Client: The target is the endoribonuclease HigB1 from Alphaproteobacteria: MPWQVEILDETVLGELDAWPPKVRAALDKIIERIESLGLEALHPPFVKHLQGKLWEMRPGAAGNEGRALYVTVTGQRVVIVVAFMKKSQRTPKRWLDLALERAKGIA

The starting design is a 75-residue minibinder: MIIYDVPDEDLEDWVEYFADLVEDARDEFGDVSVDAVIDNYIANPQIPHGVEVKPRMSKKFVKRLKKGVKERLAQ

Folding the sequences together gives this model.
């Protein structure tokens, strides 16, 4: 069974739509690799474990860095639950808390 | 086990990755050295999603990586 990458809802899609086009394209390439080659195609430095079941994809282009926070769920599904542009050195705690809260609703 | 030969063009991606790890470690544990974080990772690579991925880095690459992370965090 191939892995599938999902965007949780319209709110997350809106967060992604705010990204510079080249950063969004970098994320799309990561997604294509996961769906064609499996989740094993995603390794450091392009992924980082955050806490518990929460992980981050690290797409970047031209000095701009995006962060797409995701969880893995049963059925070989990757669900992106938060997206933001990196403004500081690390992921702010409020984004971690938001991602964990959104992940509670996934079945 | 998957062995990943780290190419030179990935240097800045790894610099950013380790800068984040050092910041996280300093927030949790206080004064932590850049060298210690990097050396520990090389000795005990992260295993994402149950798949063991082991980066293979040359001595020259590691030296450049350590320098880059220190410079990045000093900004």

Where does it sit?

Consultant: Across target loops and strands, covering a largely nonpolar patch around P44, P45, F46 and W55, and a basic area including K48, R58, R67, K86 and R90. All structures and binding outcomes here are computer predictions, not measurements.

Client: Binder D20, in the first helix, forms salt bridges with target R58, R67 and K86, close to E56. Does the binder do better with D to Y at position 20?

Consultant: No, predicted binding is far worse. The variant cannot be placed reliably, so its contacts are unknown. Putting a bulky neutral ring where an acid meets several positive charges is the likely problem.

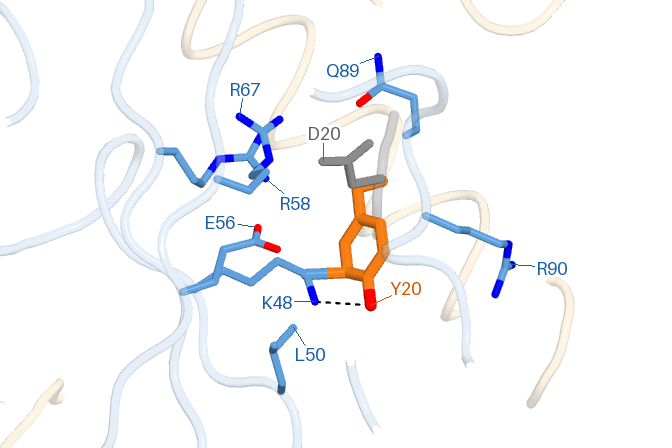
D to Y at position 20 near target R58 and R67, with the old side chain gray, the new orange and target residues blue. In every panel, a dashed line is a polar contact in that particular model; the discussion ignores those that don't recur across predictions.

Client: Binder R72, in the third helix, lies near the similarly charged target K86. Would R to F at position 72 be a step backward?

Consultant: No, the prediction is more like standing still. Phenylalanine only grazes target Q89, and the repulsion it removes is probably minor.

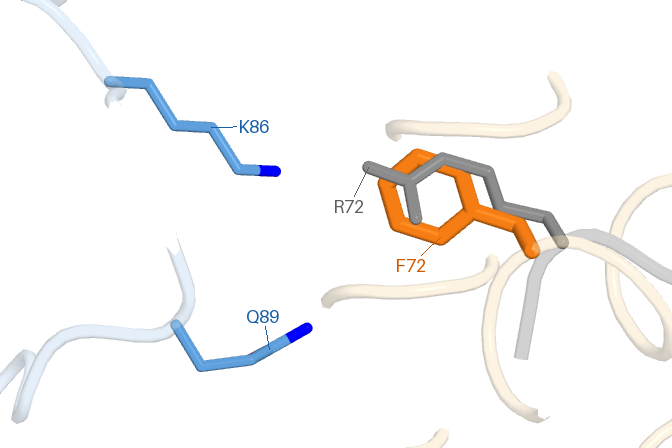
R to F at position 72, with target K86 and Q89.

Client: Binder Y4, in the first strand, rests against target H43. What is the predicted effect of Y to E at position 4?

Consultant: None. Glutamate finds no lasting partner, and binder L21 leaves target K48, suggesting that neither contact is essential.

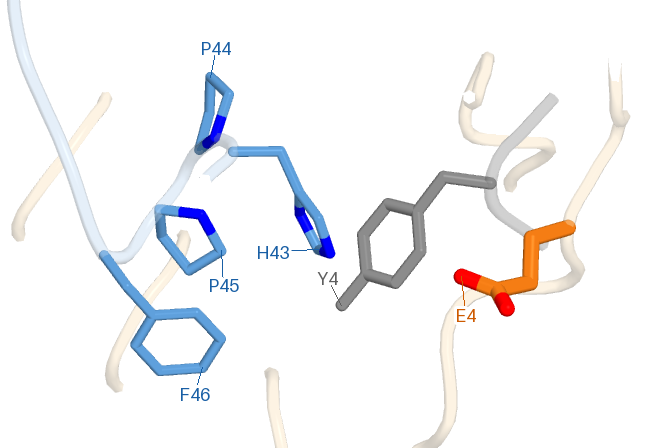
Y to E at position 4, with target H43 and P44.

Client: Binder Y17, in the first helix, lies against target P44, P45, K48 and R58. Characterise the outcome of Y to H at position 17.

Consultant: Impaired binding is predicted. Histidine keeps only the prolines, and target R67 trades its salt bridge with binder D20 for one with E16. The smaller ring probably cannot span both areas.

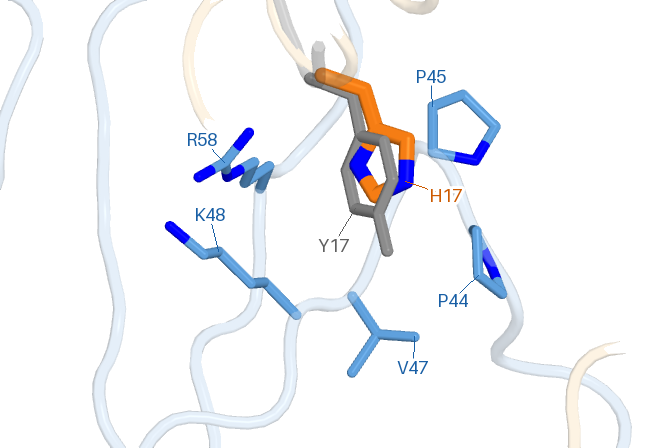
Y to H at position 17, with target P44, P45, K48 and R58.

Client: On the same helix, binder E23 touches target Q89 and pairs with R90. What does E to D at position 23 do to affinity?

Consultant: It raises predicted affinity, and this variant becomes the working design. Aspartate hydrogen-bonds to target Q89, so the shorter acid may fit that loop better.

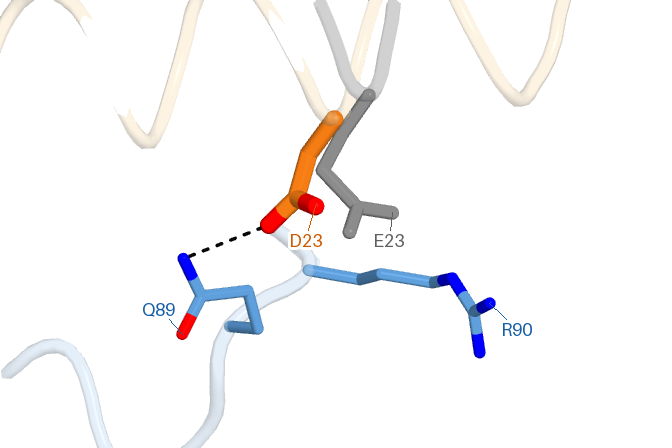
E to D at position 23, with target Q89 and R90.

Client: Binder D10, early in that helix, just brushes target F46. True or false: D to F at position 10 would cost some binding.

Consultant: False; modelled binding is retained. The new ring settles against target F46 but apparently adds little, so the swap is not kept.

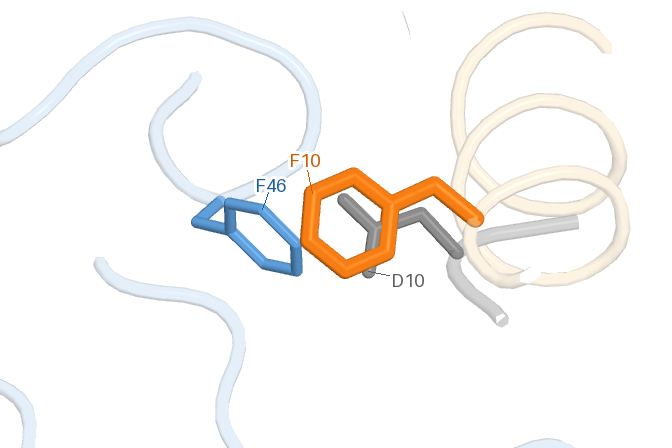
D to F at position 10, with target F46.

Client: Binder E16, also in the first helix, has a backbone hydrogen bond with target R58 and presses against E65. Is binding better with E to S at position 16?

Consultant: Yes, it is predicted to be better, and the swap is kept. Serine retains the backbone bond and adds hydrogen bonds to target R58, E65 and R67, probably turning repulsion between acids into a close polar fit.

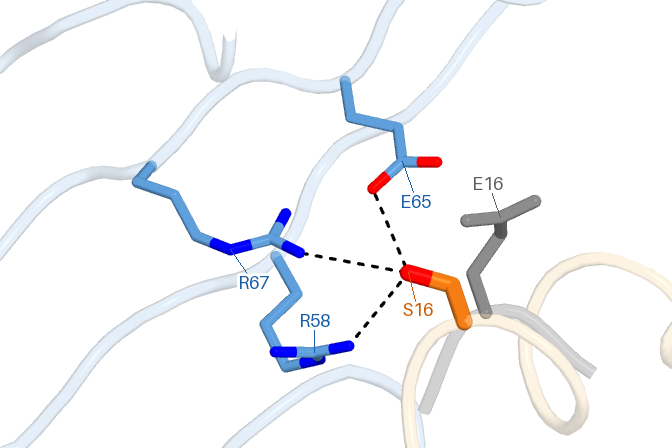
E to S at position 16, with target R58, E65 and R67.

Client: Besides its salt bridges, binder D20 now touches target K48 and hydrogen-bonds to Q89. Would D to N at position 20 be a step backward?

Consultant: Yes, computed binding worsens sharply. Asparagine hydrogen-bonds to target K48 and the Q89 backbone, but the salt bridges vanish and binder S16 loses target R67. Since the size hardly changes, charge seems decisive.

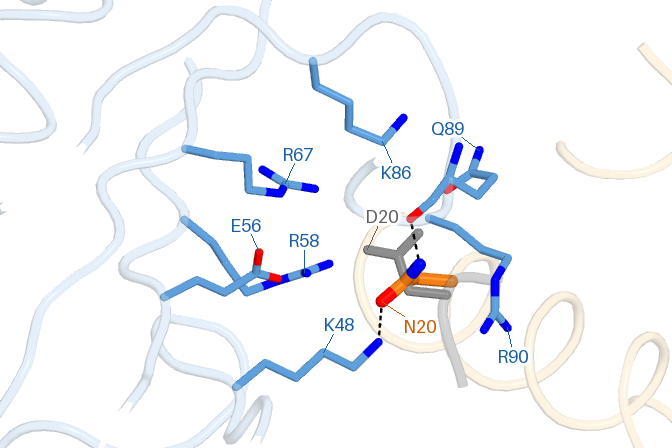
D to N at position 20, with target K48, R58, R67, K86 and Q89.

Client: Next along, binder L21 leans on target K48. Give a verdict on the predicted consequence of L to I at position 21.

Consultant: Decline. Isoleucine still touches target K48, but binder D20 loses its contacts with target K48 and Q89. Branching near the helix backbone may unsettle this neighbour.

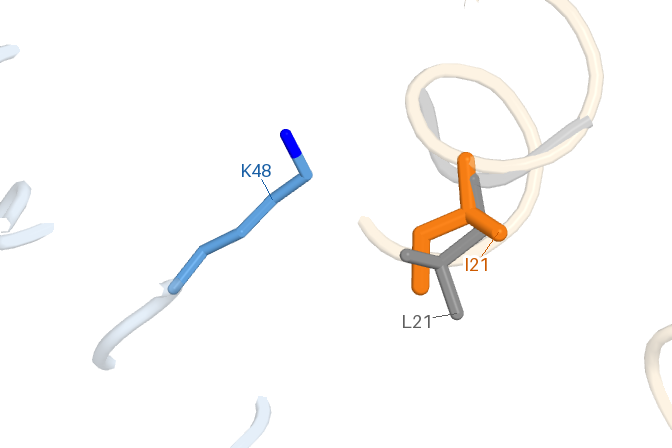
L to I at position 21, with target K48.

Client: Binder F18, in the first helix, has no persistent target contact. Characterise the outcome of F to M at position 18.

Consultant: Improved binding is predicted, and the swap joins the working design. Methionine has no stable target partner either, so the contacts do not explain the gain.

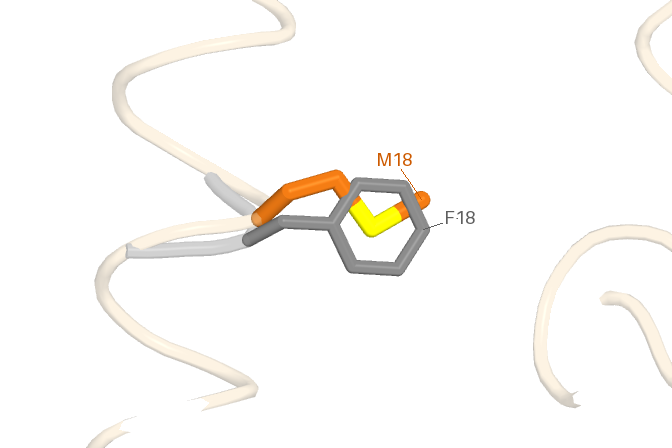
F to M at position 18, with no target residue near enough to draw.

Client: Back to binder D10 and its glancing contact with target F46. What does D to G at position 10 do to affinity?

Consultant: It leaves expected affinity about the same, so D10 stays. Glycine makes no lasting contact and binder D13 slips off target F46, suggesting a forgiving edge of the interface.

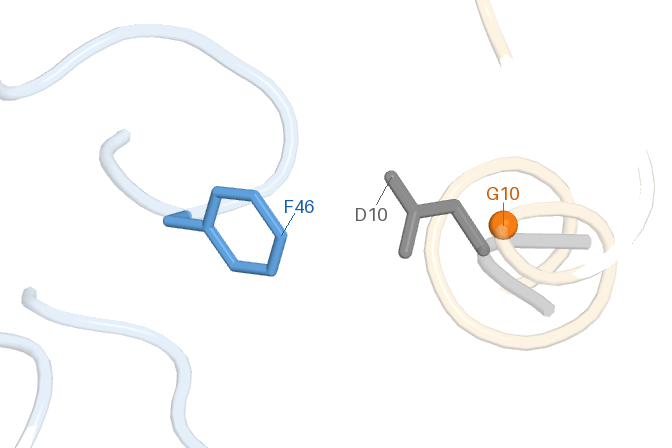
D to G at position 10, with target F46.

Client: Binder D20 still pairs with target R58, R67 and K86. True or false: D to H at position 20 would cost some binding.

Consultant: True, and the predicted loss is large. Histidine touches target K48, Q89 and R90 and hydrogen-bonds to E56, R58 and the Q89 backbone, while binder D23 loses its bonds to target Q89 and R90. The new contacts apparently cannot replace a negative charge.

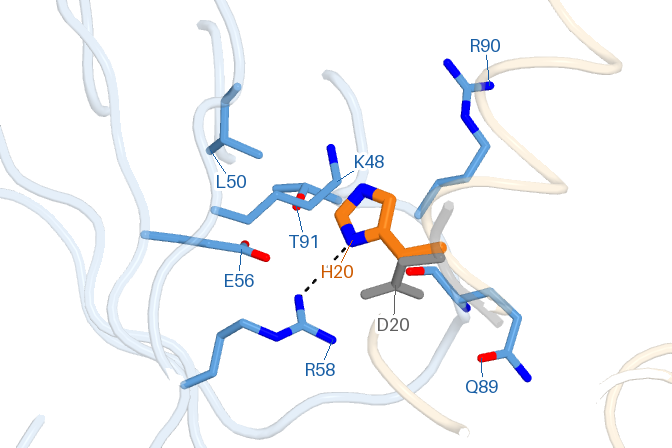
D to H at position 20, with target K48, E56, R58, Q89 and R90.

Client: Binder Y4 still rests on target H43. Is binding better with Y to L at position 4?

Consultant: No, it is predicted to be about the same, and Y4 stays. Leucine also covers target H43; as with glutamate, the ring seems dispensable.

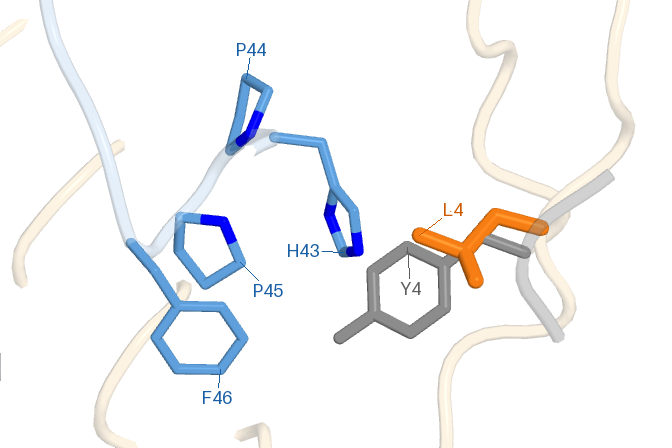
Y to L at position 4, with target H43 and P44.

Client: Binder A19, in the first helix, has a backbone hydrogen bond with target Q89. Would A to L at position 19 be a step backward?

Consultant: Yes, modelled binding worsens. Leucine holds no steady contact, and binder D20 and D23 also lose their hydrogen bonds to target Q89. The added bulk may push that loop away.

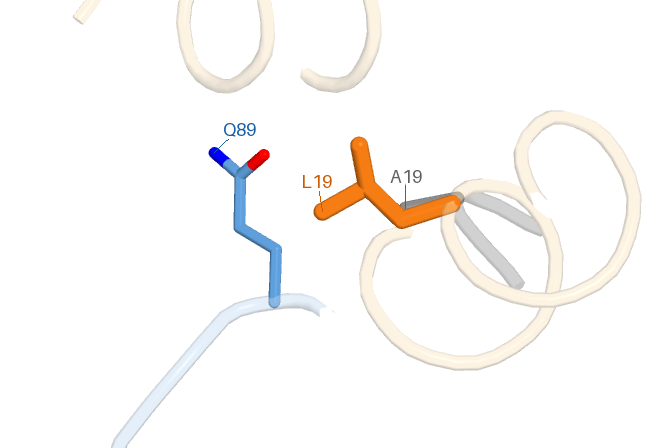
A to L at position 19, with target Q89.

Client: Binder P48, in the second strand, nestles against target P44, V47 and W55. What is the predicted consequence of P to V at position 48?

Consultant: Improvement. The swap is kept. Valine touches only target P44, but binder Y4 gains a hydrogen bond to that residue's backbone and binder D10 settles onto target F46. Binder D20 and V53 lose contact with target K48 and H43, respectively. Removing proline may let the binder seat itself better.

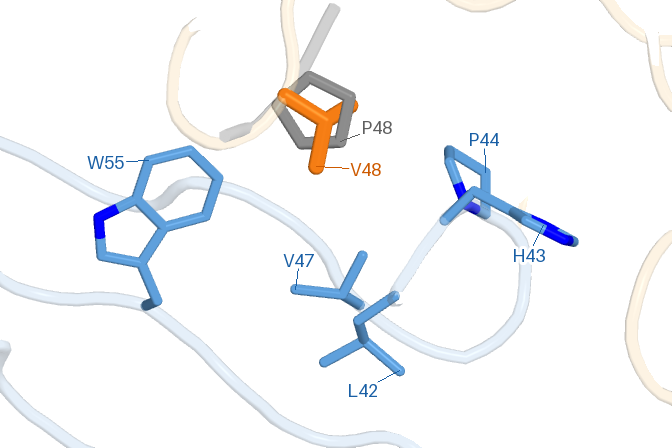
P to V at position 48, with target P44, V47 and W55.

Client: Binder H49, in the adjoining loop, contacts target L39, W55 and Y70, hydrogen-bonding to the tyrosine. Characterise the outcome of H to W at position 49.

Consultant: Severely impaired binding is predicted. Tryptophan touches target L39, E40 and W55 and bonds to the L42 backbone, but loses Y70, while binder V51 leaves target E40. The larger ring probably cannot fit as histidine does.

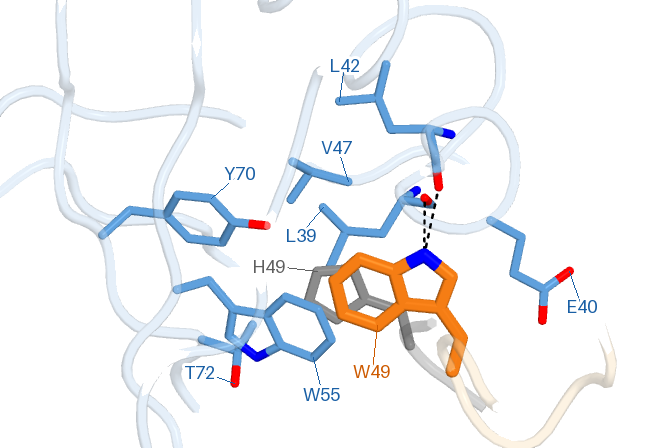
H to W at position 49, with target L39, E40, L42, W55 and Y70.

Client: Which design is best overall?

Consultant: The one combining E to D at position 23, E to S at position 16, F to M at position 18 and P to V at position 48. Its predicted binding is far better than the starting design's, with a confidently modelled interface: MIIYDVPDEDLEDWVSYMADLVDDARDEFGDVSVDAVIDNYIANPQIVHGVEVKPRMSKKFVKRLKKGVKERLAQ

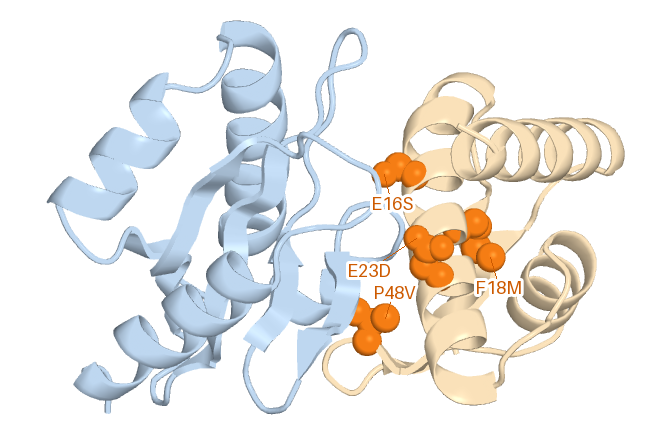
The final complex, with the target pale blue, the binder pale orange and the changed side chains as orange spheres.

Client: What does this target want from a binder?

Consultant: Above all, the predictions favor aspartate at binder position 20, facing target R58, R67 and K86, and histidine at binder position 49, against target W55 and Y70. On the binder's first helix, they favor a small polar serine at 16, tyrosine at 17 to span the nonpolar and basic areas, and a short acid at 23 beside target Q89 and R90. They also prefer methionine at binder position 18 and valine at 48, for less clear reasons.

Binder positions 4, 10 and 72 tolerate the swaps tried. The predictions argue against removing the charge at 20, shrinking the ring at 17, placing isoleucine at 21, or adding bulk at 19 or 49.